Substitutions in a minibinder against a Pedobacter 2'-5' RNA ligase

The target is the 2'-5' RNA ligase from Pedobacter: MSKVYSIAIYPDISIMKKVKAMKDELASFTGWFGSRNSKAHVTICECNAVGERELLGIKSLLQKLCATESALNLTFDHIGIYENKVNGVVCLLPNKESENMLKPLMKRIRKSMKVKLVPGSSNPHITIGRKLNNEQLSLARELFINTEVSLNFICDRIVLRVREDQTQFAVIDEFVFQGKPLMPIDEQLSMF

The starting binder is: MSVREQLESVARRLAKKGFTEEIAMEVLAHLAERLARDPEEAKKELAKARKKLKKELKKEEKKQ

All structures and binding outcomes described here are computed, not measured.

1. What does histidine do in place of Phe19, in a loop of the binder? It is predicted to weaken binding greatly relative to the starting design, our first reference. Phe19 rests against the target's Glu135, Ser138 and Leu139, whereas the histidine candidate cannot be placed reliably on the target. A smaller, more polar ring probably covers this helical patch less well.

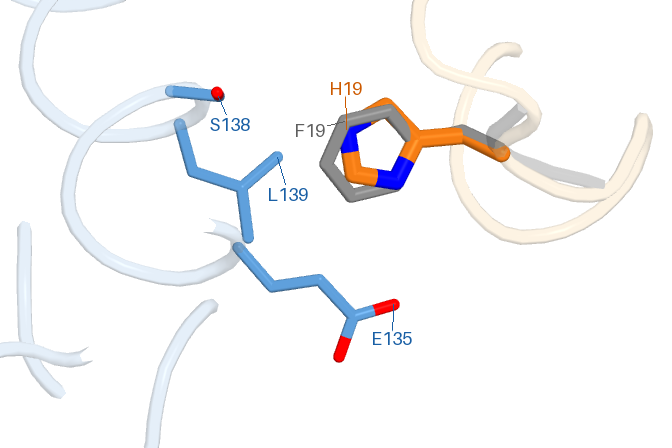
Histidine in place of Phe19, overlaid on the reference's pose, with the old side chain gray, the new one orange and the target's Glu135, Ser138 and Leu139 blue. Throughout, dashed lines are the polar contacts of just the one model drawn; the description keeps to bonds found in a majority of the models.

2. How does lysine fare in place of Ile23, in the binder's second helix? The result is a large predicted loss. Ile23 only grazes the target's Leu139, yet with lysine no dependable binding arrangement emerges. A charge may be hard to accommodate beside that nonpolar side chain.

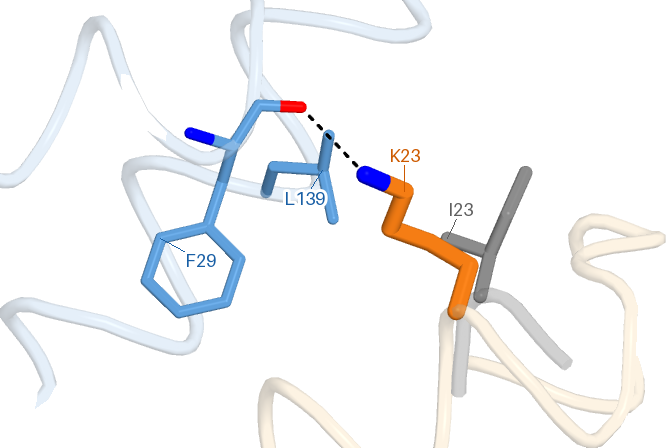
Lysine in place of Ile23, with the target's Phe29 and Leu139.

3. What follows from glycine in place of Ser9, in the binder's first helix? This substitution is expected to help. Neither residue makes lasting contact with the target, and glycine usually destabilizes helices, so the reason is unclear. The candidate becomes the reference, and Gly9 is carried forward.

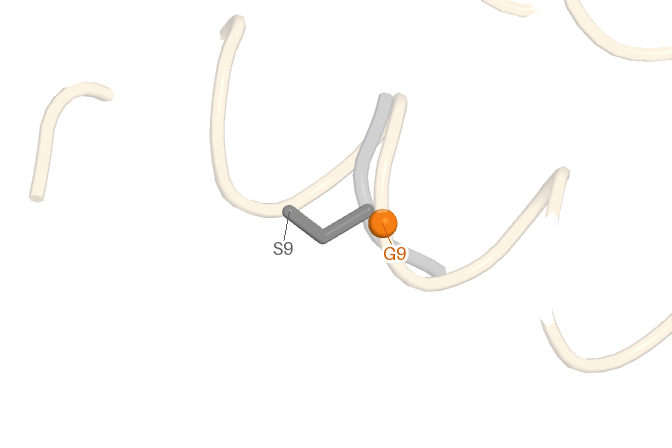
Glycine in place of Ser9, with no target residue near enough to draw.

4. With Gly9 present, what does histidine in place of the binder's Phe19 do? Again it is expected to hurt badly. The phenylalanine's packing against the target's Glu135, Ser138 and Leu139 gives way to an uncertain placement, suggesting that the preference here holds with either residue at position 9.

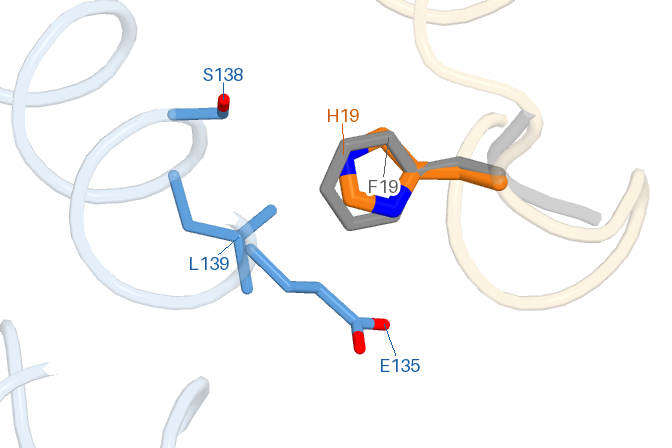
Histidine in place of Phe19, overlaid on the reference's pose, with the target's Glu135, Ser138 and Leu139.

5. What about phenylalanine in place of Leu14, in the binder's first helix? It is predicted to be strongly deleterious. Leucine lies against the target's Glu142; phenylalanine keeps that contact and reaches Leu139, while the binder's Lys17 gains a hydrogen bond to the target's Ser138. These additions do not explain the loss, though the rigid ring may fit less comfortably. More contacts need not make a better design.

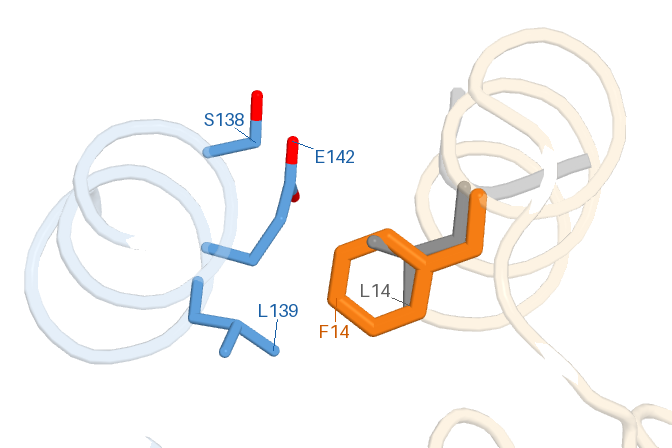
Phenylalanine in place of Leu14, with the target's Ser138, Leu139 and Glu142.

6. How does isoleucine do in place of Glu26, in the binder's second helix? A large loss is predicted. Glutamate only brushes the target's Phe29, and although a nonpolar residue might seem a natural partner for that ring, the candidate finds no convincing position on the target. Isoleucine's short, branched shape or lack of a polar tip may be responsible.

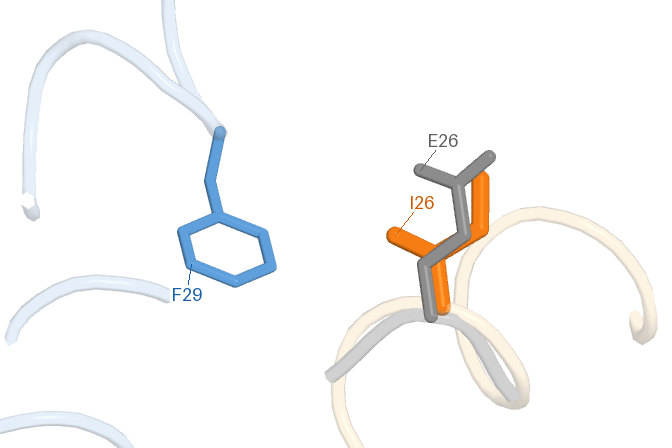
Isoleucine in place of Glu26, with the target's Phe29.

7. What happens with methionine in place of Leu31, also in the binder's second helix? Predicted binding weakens sharply. Leucine makes only glancing contact with the target's Glu142 and Leu143, but with methionine the modelled complex is unreliable. Both residues are hydrophobic, so leucine's branched shape may matter, perhaps in supporting the binder's own helices.

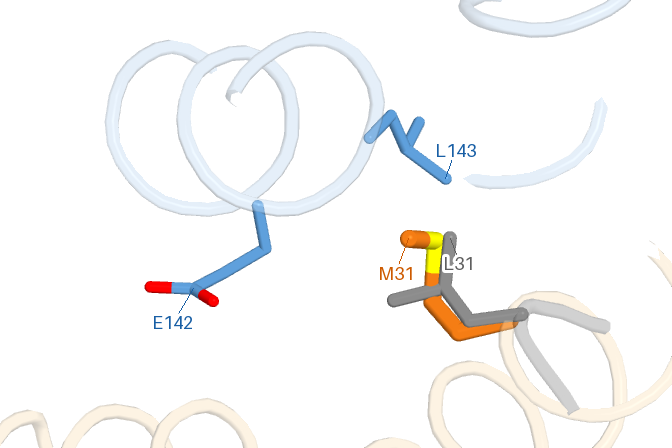
Methionine in place of Leu31, with the target's Glu142 and Leu143.

8. What is the effect of lysine in place of Arg13, in the binder's first helix? It is expected to hurt considerably. Arginine lies along the target's Glu142 and forms a salt bridge with it, while the lysine candidate has no well-defined binding position. Positive charge alone seems insufficient: arginine's broad, flat tip can make hydrogen bonds that lysine's single amino group cannot match.

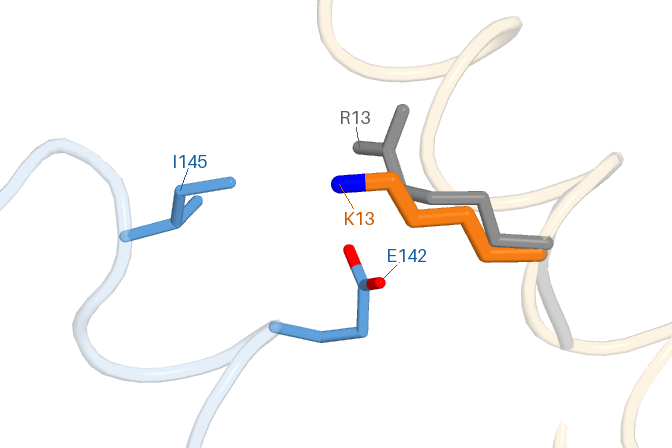
Lysine in place of Arg13, overlaid on the reference's pose, with the target's Glu142 and Ile145.

9. And leucine in place of the binder's Arg13? This too brings a large predicted loss. Leucine cannot form the salt bridge to the target's Glu142, and the candidate's placement is uncertain. Together with lysine, it suggests that neither charge nor nonpolar packing alone replaces arginine.

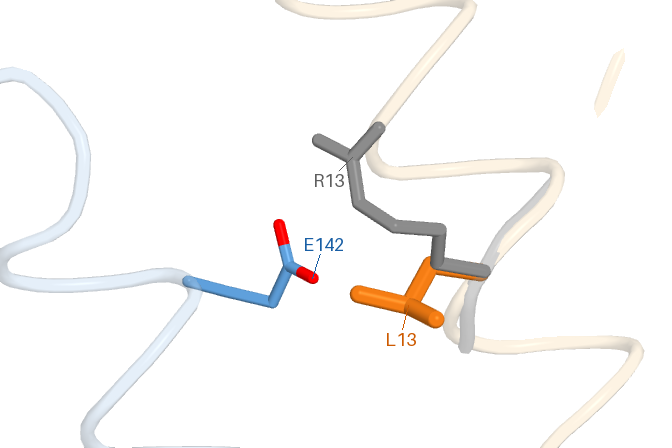
Leucine in place of Arg13, overlaid on the reference's pose, with the target's Glu142.

10. Back in the binder's loop, how does leucine fare in place of Phe19? It is predicted to weaken binding severely. The contacts with the target's Glu135, Ser138 and Leu139 go with the ring, and no trustworthy arrangement replaces them. Leucine is nonpolar and histidine is aromatic, so the site appears to want both properties in one large side chain.

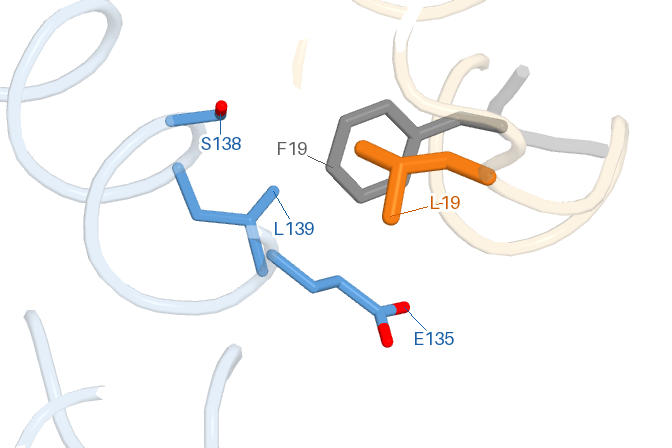
Leucine in place of Phe19, with the target's Glu135, Ser138 and Leu139.

11. What does glutamate do in place of the binder's Leu31? The substitution is predicted to be highly deleterious. Leucine sits lightly against the target's Glu142 and Leu143; with glutamate, the binder's position is unresolved. Repulsion from Glu142 could contribute, but neutral methionine fares poorly too, so losing leucine's shape is the likelier shared cause.

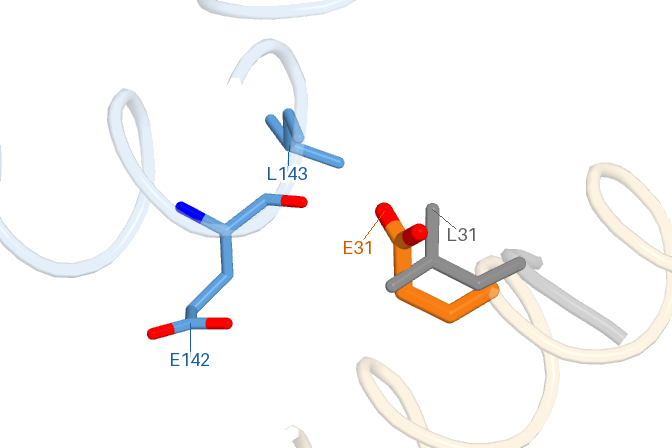
Glutamate in place of Leu31, overlaid on the reference's pose, with the target's Glu142 and Leu143.

12. What comes of arginine in place of the binder's Glu26? It gives a large predicted gain. Where glutamate hardly meets the target's Phe29, arginine lies against the ring and hydrogen-bonds to the backbone of the target's Ser28. Isoleucine also removes the negative charge without any benefit, so arginine's reach and hydrogen-bonding tip probably make the difference. This candidate, carrying Gly9 and Arg26, is the new reference.

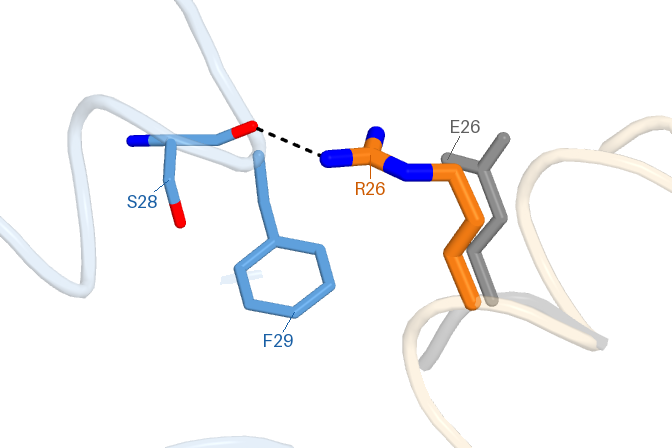
Arginine in place of Glu26, with the target's Ser28 and Phe29.

13. How does arginine do in place of His30, one turn along the same binder helix? It is predicted to be neutral. Both residues press against the target's Glu25 and Phe29, and histidine's hydrogen bond to Glu25 becomes a salt bridge. The two interactions seem to serve about equally well, and the reference keeps His30.

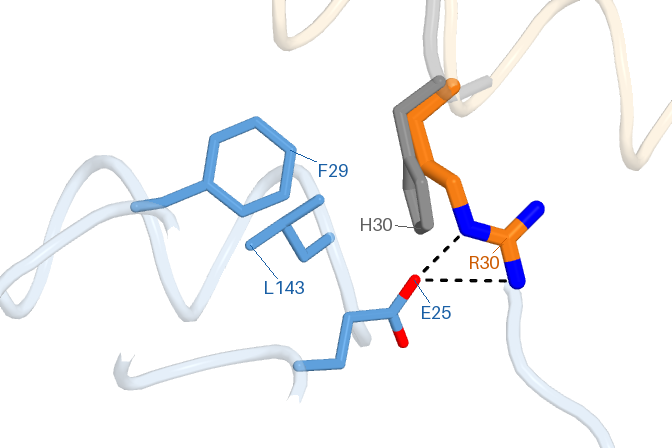
Arginine in place of His30, with the target's Glu25, Phe29 and Leu143.

14. What about isoleucine in place of Leu57, in the binder's third helix? Predicted binding is essentially unchanged. Neither side chain stays in contact with the target, so exchanging these similar residues plausibly leaves the interface alone. Leu57 stays.

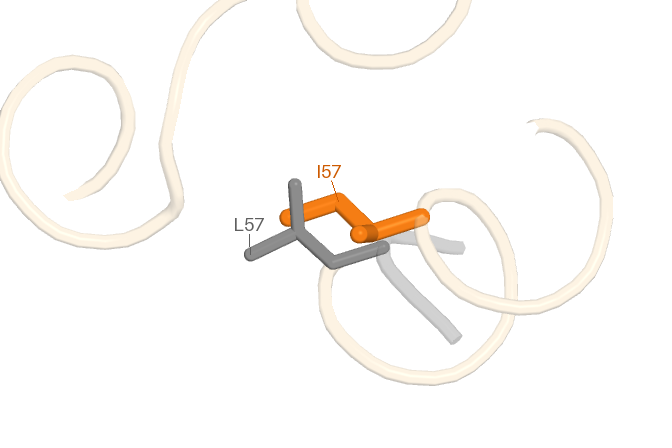
Isoleucine in place of Leu57, with no target residue near enough to draw.

15. What does phenylalanine do in place of Val27, in the binder's second helix? It is expected to hurt greatly. Valine touches the target's Phe29, and phenylalanine extends to Leu139, Glu142 and Leu143 as well, but the binder's Leu14 loses its contact with Glu142. The larger ring may crowd the interface and push that helix aside. The reference keeps Val27.

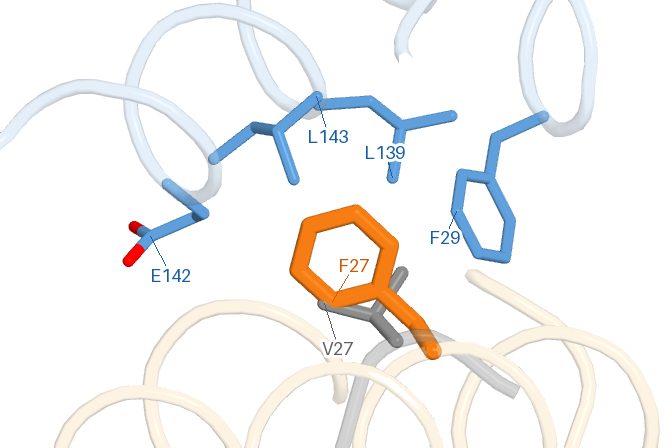
Phenylalanine in place of Val27, with the target's Phe29, Leu139, Glu142 and Leu143.

The best design has glycine in place of Ser9 and arginine in place of Glu26. Its interface is modelled with confidence, and it is predicted to bind much more strongly than the starting binder.

Its sequence is: MSVREQLEGVARRLAKKGFTEEIAMRVLAHLAERLARDPEEAKKELAKARKKLKKELKKEEKKQ

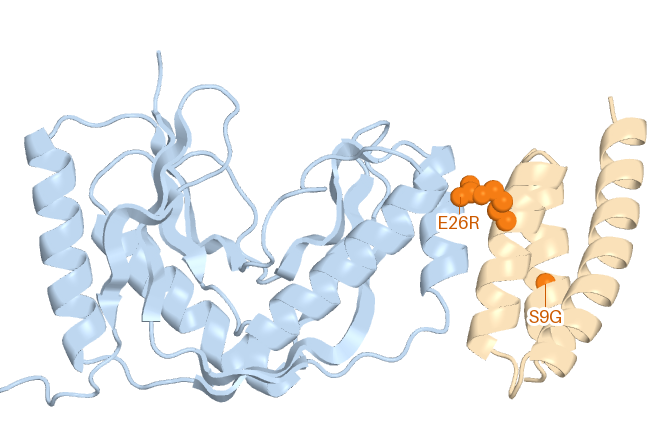
The whole final complex, with the target pale blue, the binder pale orange and the substituted positions, Gly9 and Arg26, as orange spheres.

The predictions favor a binder that spans two helical patches of this target. At the first, the binder's Val10, Arg13 and Leu14 gather around the target's Glu142, with arginine supplying the salt bridge, while a large nonpolar ring at binder position 19 covers Glu135, Ser138 and Leu139. The binder's Gln6 hydrogen-bonds to Asn146 in a nearby target loop.

At the second patch, they favor arginine at binder position 26 for the target's Phe29 and Ser28 backbone, a compact valine at 27 against Phe29, and histidine or arginine at 30 for Glu25 and Phe29. The binder's Arg34 links the patches, pairing with the target's Glu25 and the backbone of Leu143, though it goes untested, like Gln6 and Val10. Glycine at binder position 9 is favored for reasons the contacts do not reveal.

The predictions argue against phenylalanine at binder positions 14 and 27, histidine or leucine at 19, lysine or leucine at 13, and isoleucine at 26. They also favor keeping the binder's branched, nonpolar Ile23 and Leu31, however lightly these touch the target.